The target is chorismate mutase from Gammaproteobacteria.

Target sequence: MLSPNECRNLQDVREGIDTIDKQIFSLFLQRLEYVYAASQFKPDEASIAAPDRVTAMLDERRRWARKQQANEDFITSLYEHIIYTYIKEQTEFWRKKNNKTA

Starting minibinder: NSIDYKLLNKIKKLIRKLARAPLSEAEAILKEIMKIARELAKAKGPEAEWEHRKIKLQVKIGLFKSGVSEKDIAVAMKELDKILQ

The two are predicted to dock like this:
Amino acid sequence: MLSPNECRNLQDVREGIDTIDKQIFSLFLQRLEYVYAASQFKPDEASIAAPDRVTAMLDERRRWARKQQANEDFITSLYEHIIYTYIKEQTEFWRKKNNKTA
Amino acid sequence: NSIDYKLLNKIKKLIRKLARAPLSEAEAILKEIMKIARELAKAKGPEAEWEHRKIKLQVKIGLFKSGVSEKDIAVAMKELDKILQ
Repeated sequence: MLSPNECRNLQDVREGIDTIDKQIFSLFLQRLEYVYAASQFKPDEASIAAPDRVTAMLDERRRWARKQQANEDFITSLYEHIIYTYIKEQTEFWRKKNNKTA
Repeated sequence: NSIDYKLLNKIKKLIRKLARAPLSEAEAILKEIMKIARELAKAKGPEAEWEHRKIKLQVKIGLFKSGVSEKDIAVAMKELDKILQ
């Protein structure tokens, strides 16, 4: 994978992005495994991702972005989507393990 | 441009109530949330904008947990976006 400054054309850039996306995809799957593992400690559906936990995660991710001088709005928007979609996945997984249907 | 933290605490309690509520109660609780959101919208500046974004995500999750459909969640979130823009 060429560094961004070494790219000579759009194909080089696209190959770099695709390489990074494979790593991101792997990490998304690893994160999902922990989300599924957390479900075994949830006594009921109401305990999945309380508002206080969601707030704490977003505040922390914003602080991470600020510390790295990254675009805070860009980063937190990504995590808003991650949090919402993973809560939906966790809820479905929990229901399936506990023989409940929406 | 300071946030009214009493209202912020009140809307957080309503969002928790929404997330635990059955579908039949979700509309009424959402109406209470929207009323307080209009008051919170009066606060301006970066801190207020950040709190407003967190409220939007929390409401969206609360609607999902109460059993509101994705279509109806999208409609509600468009209204909340207009209130807290």

All structures and outcomes here are computed by a model and have not been checked by experiment.

## E70R

The short version for E70R: much worse predicted binding. In the parent (the best design so far), E70 on binder helix 4 hydrogen-bonds to the target's Y84 and forms a salt bridge with its K88. Arginine would put a positive charge beside that lysine, which may be why the mutant cannot be placed reliably.

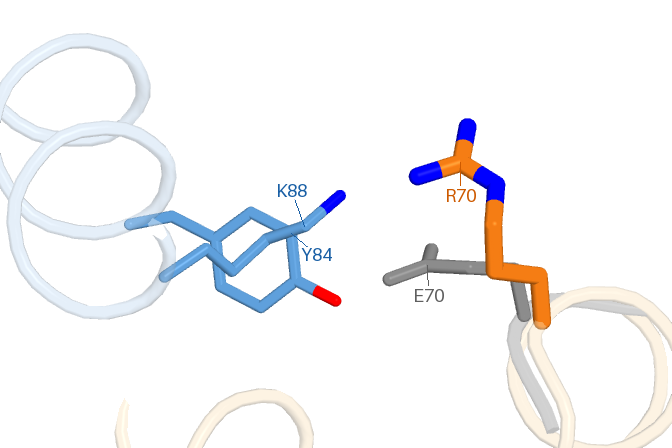
E70R overlaid on the parent's pose near target Y84 and K88, with the old side chain gray, the new one orange and target residues blue. Each close-up shows one of several predicted models, with close polar atoms joined by dashes; the text counts only contacts that most of the models share.

## F64L

For binding to the target, F64L is predicted to be neutral. F64, on binder helix 3, rests against the target's K88 and T91, while leucine touches Y84, I87 and K88. Either hydrophobic side chain seems able to cover this patch. The parent keeps F64.

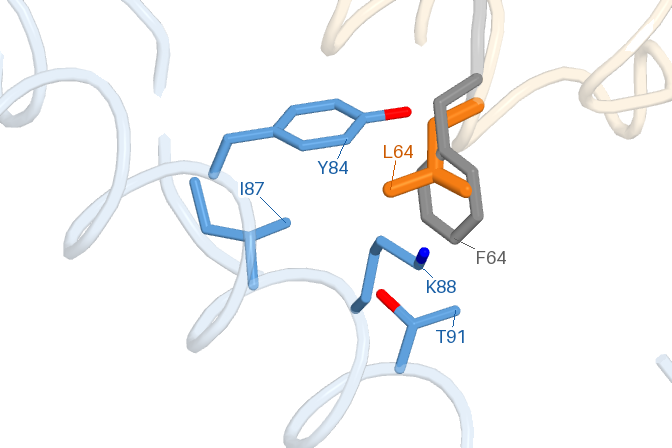
F64L with target Y84, I87, K88 and T91.

## L57I

In silico, the L57I mutant's affinity falls far below the parent's. L57, on helix 3, nestles against the target's V54, L58 and E80. Isoleucine is just as greasy, yet gives no dependable binding geometry. It branches closer to the backbone, so shape probably matters here.

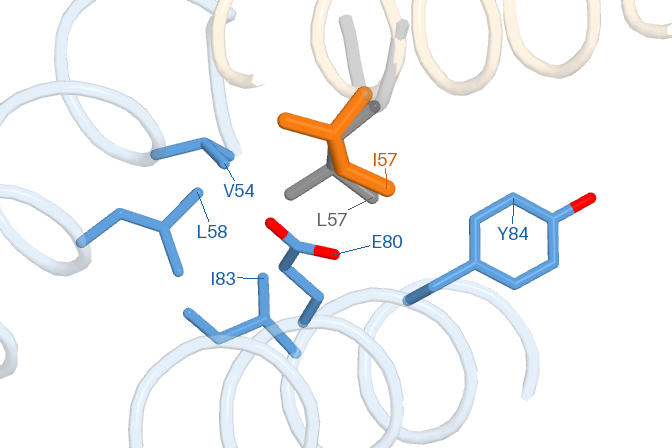
L57I with target V54, L58, E80, I83 and Y84.

## R53A

The computed call on R53A is strongly unfavorable. From helix 3, R53 makes salt bridges to the target's D73 and E80 and hydrogen bonds to T76 and S77. Alanine can supply none of these, and the model no longer settles on a complex.

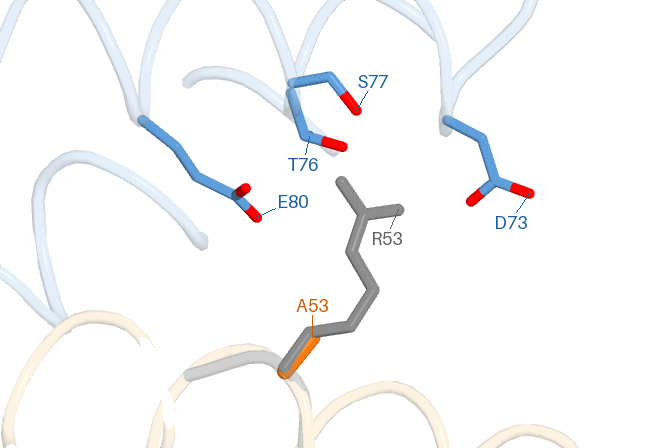
R53A overlaid on the parent's pose, with target D73, T76, S77 and E80.

## I61M

Predicted affinity after I61M: sharply reduced. I61, on helix 3, sits against a hydrophobic patch formed by the target's V54, Y84 and I87. With methionine the docking becomes uncertain, suggesting that a longer, more flexible chain fits this spot poorly.

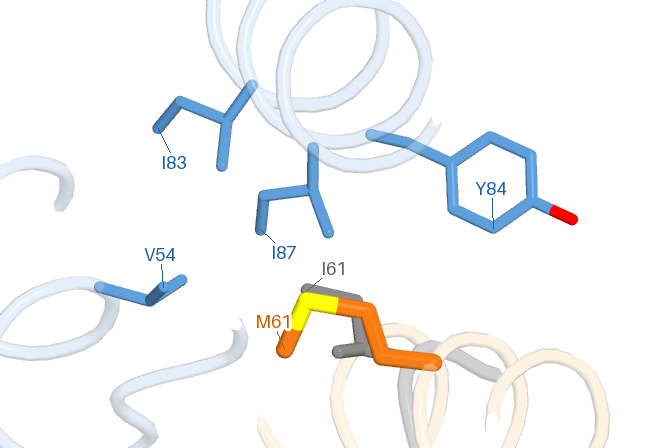
I61M with target V54, I83, Y84 and I87.

## E49Q

The short version for E49Q: better predicted binding. Neither side chain at this helix 3 position keeps in contact with the target. Elsewhere, binder E47 gains a salt bridge to target R62, and binder Q58 meets target V54. The binder's R53, K54 and L57 lose contact with the target's S77, T55 and V54, respectively.

These shifts don't clearly explain the gain, though shedding a negative charge may help near an acidic target surface. This mutant becomes the parent.

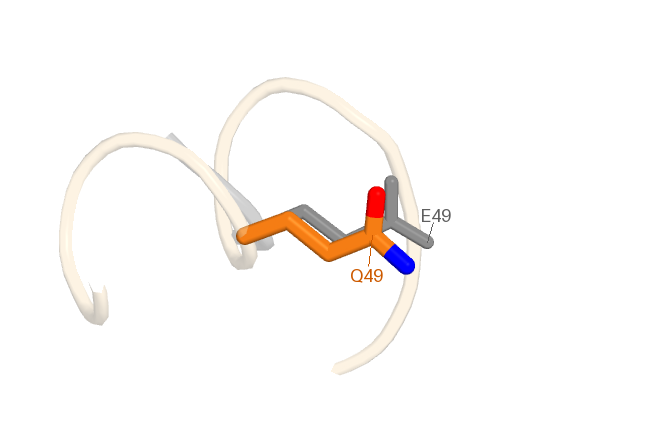
E49Q, with no target residue close enough to draw.

## K54A

For binding to the target, K54A is expected to be highly detrimental. K54, on helix 3, lies along the target's D59 and pairs with its charge. Alanine offers neither the reach nor the charge, a plausible reason the mutant finds no convincing position on the target.

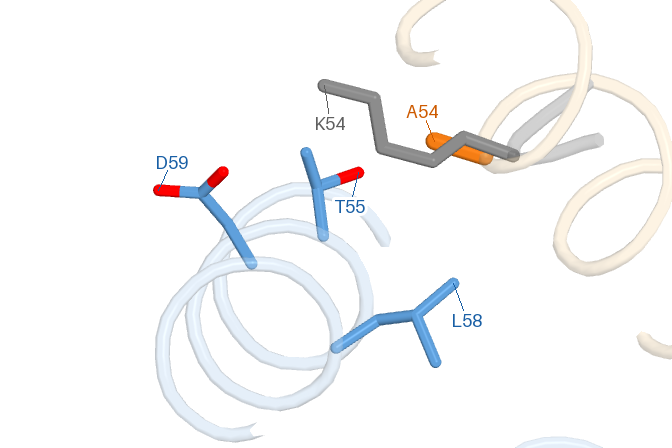
K54A with target T55, L58 and D59.

## L57E

In silico, affinity drops steeply with L57E. The parent's leucine touches the target's L58 and E80, so glutamate would put a charge against a hydrophobic side chain and beside another acid. No reliable complex emerges. Together with L57I, this suggests the site needs both leucine's shape and its nonpolar character.

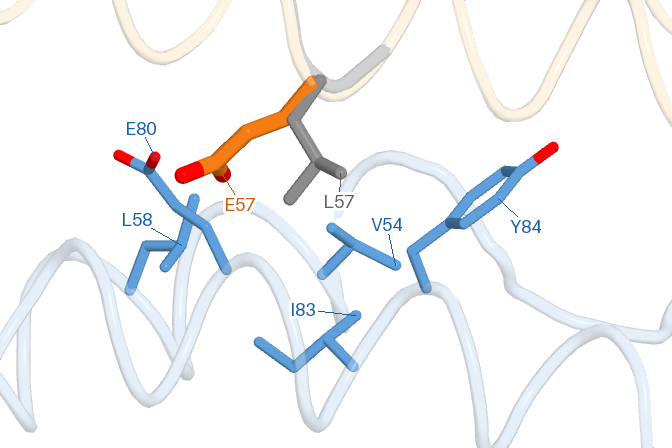
L57E overlaid on the parent's pose, with target V54, L58, E80, I83 and Y84.

## A19I and I55V

Evaluated together, A19I and I55V get a favorable prediction. On helix 1, A19 has no lasting target contact, but the larger isoleucine reaches the target's P51. Position 55, on helix 3, makes no lasting contact before or after. Meanwhile, binder K65 trades hydrogen bonds to the backbone of target A46 and I48 for contacts with E45 and T91.

The added hydrophobic contact is a tempting explanation, but neither substitution is tested alone. Both carry forward.

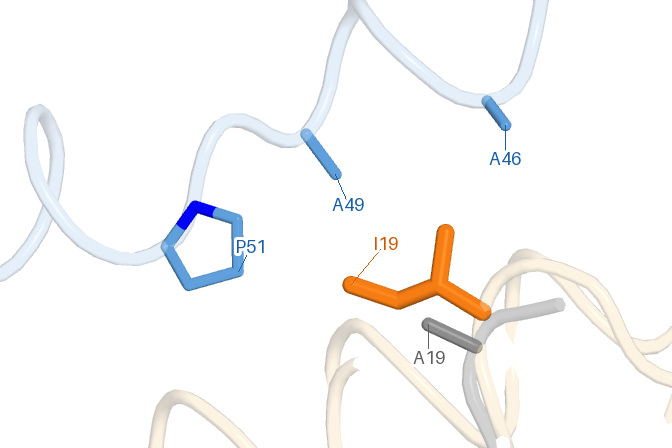
A19I with target A46, A49 and P51.

## R16N and R53L

Modelled affinity after R16N with R53L: greatly reduced. R16, on helix 1, leans on the target's P51 and forms a salt bridge with its D52, while R53 pairs with the target's D73 and E80. Neither replacement carries a charge, and the binding geometry is left unresolved. Losing R53 could be enough, given R53A, so this says little about position 16.

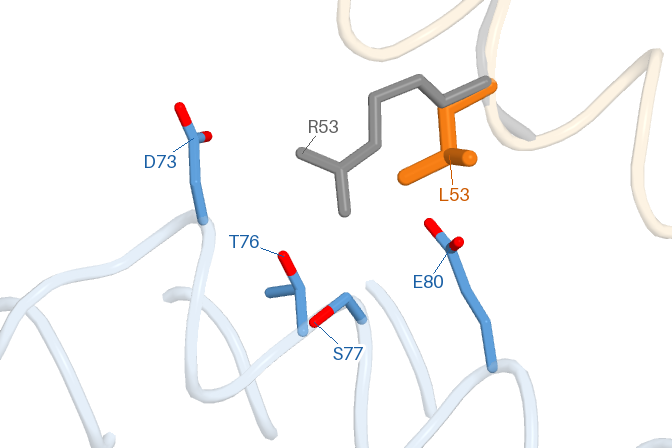
R53L overlaid on the parent's pose, with target D73, T76, S77 and E80.

## E47A and Q58R

The short version for E47A with Q58R, both on helix 3: worse predicted binding. Alanine gives up E47's salt bridge to the target's R62. Q58 touches the target's P51 and V54 and hydrogen-bonds to T55 and the P51 backbone, whereas arginine only rests against P51.

Binder I19 and I61 both pick up target A49, but apparently this cannot offset the losses. Either substitution could be responsible, and neither is kept.

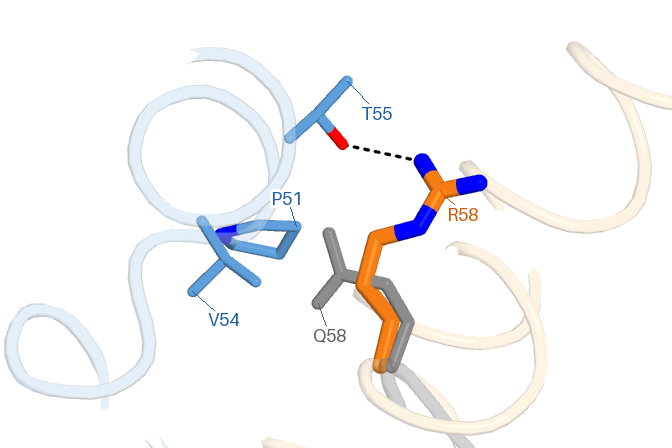
Q58R with target P51, V54 and T55.

## R53Q

For binding to the target, R53Q is predicted to be very detrimental. Glutamine still hydrogen-bonds to the target's T76 and E80, but the salt bridges to D73 and E80 vanish, and binder K54 slips off target L58. Hydrogen bonding alone seems a poor replacement for a positive charge between these acids.

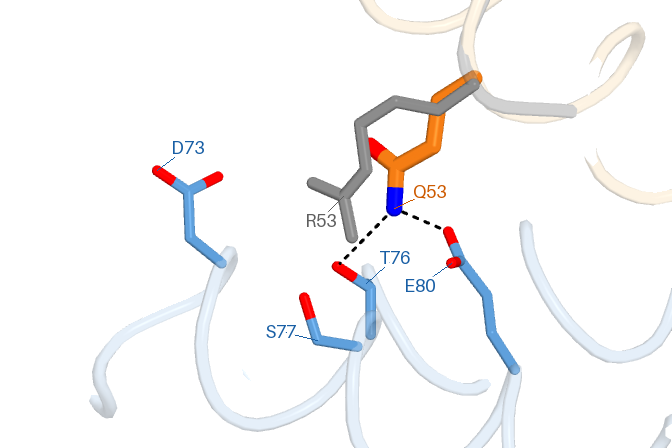
R53Q with target D73, T76, S77 and E80.

## K65M

In silico, the K65M mutant's affinity improves greatly over the parent's. K65, on helix 3, has a salt bridge to the target's E45 and hydrogen bonds to T91 and the E45 backbone. Methionine gives those up and settles against the target's E45, A46 and A49. Binder I19 and I61 also gain contact with target A49, and binder R20 forms a salt bridge with target D44.

A nonpolar chain probably suits these alanines better, since it can be buried without the cost of stripping water from a charge. This mutant is the new parent.

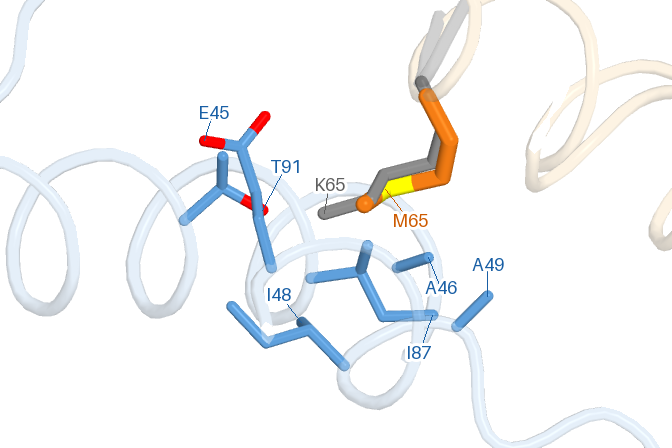
K65M with target E45, A46, I48, A49, I87 and T91.

## P46E

The computed call on P46E is neutral. P46, on helix 3, only grazes the target's R62. Glutamate forms salt bridges with the target's R62 and R66 but also comes close to its E72, so attraction and repulsion may cancel. The parent keeps proline.

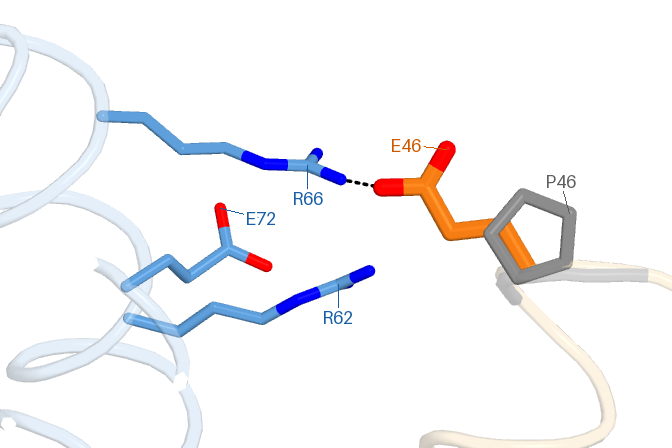
P46E with target R62, R66 and E72.

## I61L and M65I

Predicted affinity after I61L with M65I: much reduced. Leucine at 61 retains the target's V54, Y84 and I87 but loses A49. Isoleucine at 65 merely brushes the target's E45, A46 and A49, where methionine sits snugly, along with T91 and R95. Binder L57 gains target Y84.

Looser packing around target A49 may be the cause, though the effects of the two substitutions cannot be separated. Both are dropped.

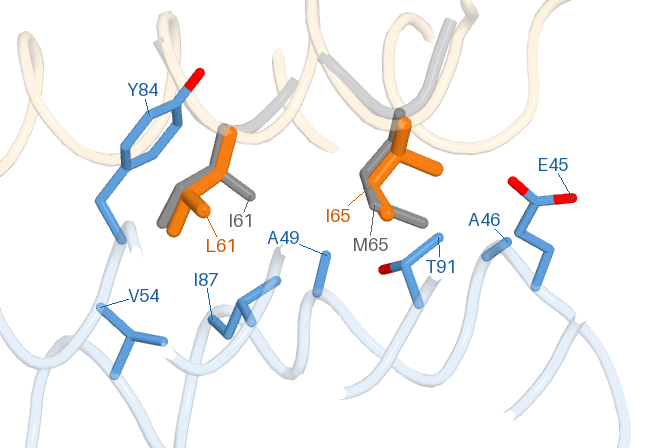
I61L and M65I with target E45, A46, A49, V54, Y84, I87 and T91.

## R53M

The short version for R53M: the model predicts far weaker binding. Methionine is long enough to lie against the target's E80, but loses arginine's salt bridges and its hydrogen bond to T76. The binder's K54 and M65 shed contacts too. Every replacement tried at 53 is uncharged and fares badly, which points to charge as the key.

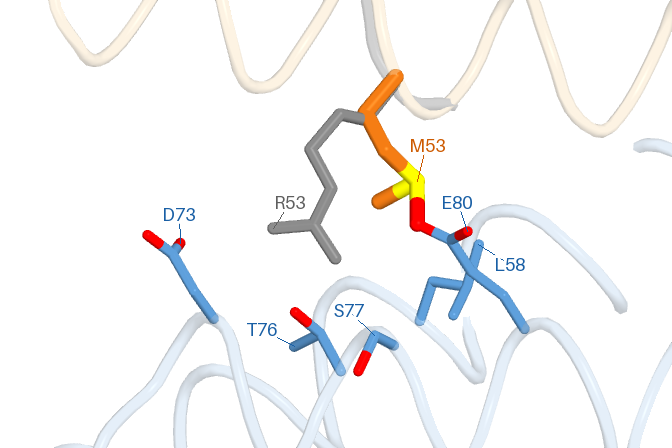
R53M with target L58, D73, T76, S77 and E80.

## Q58N

For binding to the target, Q58N is expected to be neutral. The shorter amide preserves the hydrogen bonds to the target's T55 and P51 backbone, and still touches P51 and V54, which likely explains the tie. Binder K54 and L57 regain target T55 and V54, respectively, without clear benefit. Q58 stays.

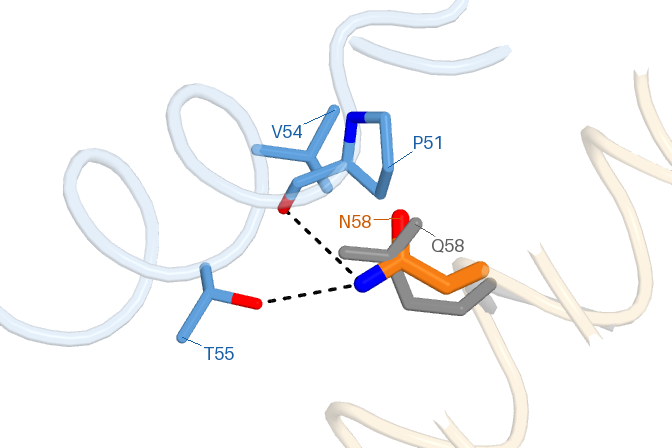
Q58N with target P51, V54 and T55.

## K60E

In silico, K60E leaves affinity far below the parent's. K60, on helix 3, lies against the ring of the target's Y84, and with glutamate the model cannot place the binder with confidence. A shorter, negative side chain probably makes a poorer partner for that ring, although this contact alone may not explain so large a drop.

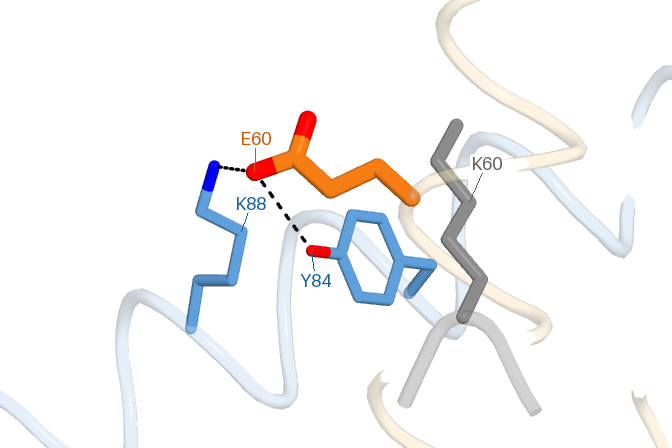
K60E with target Y84 and K88.

## The final design

The best design carries A19I, E49Q, I55V and K65M. It has a confidently modelled interface and is predicted to bind far better than the starting design.

Final sequence: NSIDYKLLNKIKKLIRKLIRAPLSEAEAILKEIMKIARELAKAKGPEAQWEHRKVKLQVKIGLFMSGVSEKDIAVAMKELDKILQ

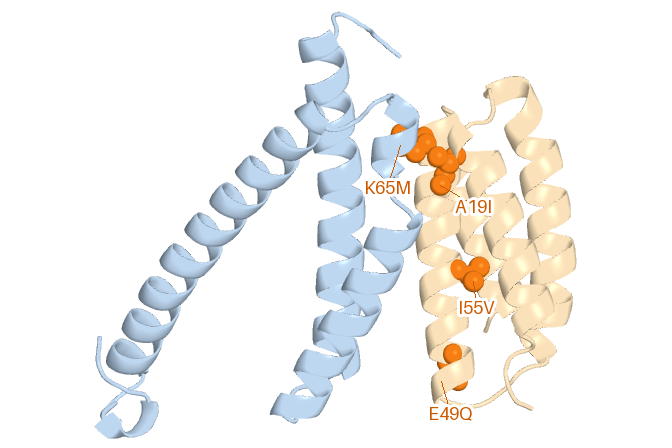
The final complex, with the target pale blue, the binder pale orange and side chains that differ from the start as orange spheres.

## What this target wants

The predictions favor an interface built on binder helix 3, with charges matched to the target: R53 for target D73 and E80, K54 for target D59 and, from helix 4, E70 for target K88. They also favor keeping K60 against target Y84. Removing or reversing these charges is best avoided.

The favored hydrophobic residues are L57 against target L58, I61 against target V54, Y84 and I87, and M65 over target A46 and A49, with I19 alongside. Shape appears to matter, as even conservative swaps at 57 and 61 fare poorly. Position 64 tolerates phenylalanine or leucine, 58 takes either amide, and 49 does better with glutamine than glutamate.

The binder's R16, R20, E47 and W50 also contact the target, with W50 lying against its L58, R62 and T76, but none is tested alone. Finally, the predictions do not reward salt bridges for their own sake: adding them at 46 brings no gain, while trading one for nonpolar packing at 65 brings a large one.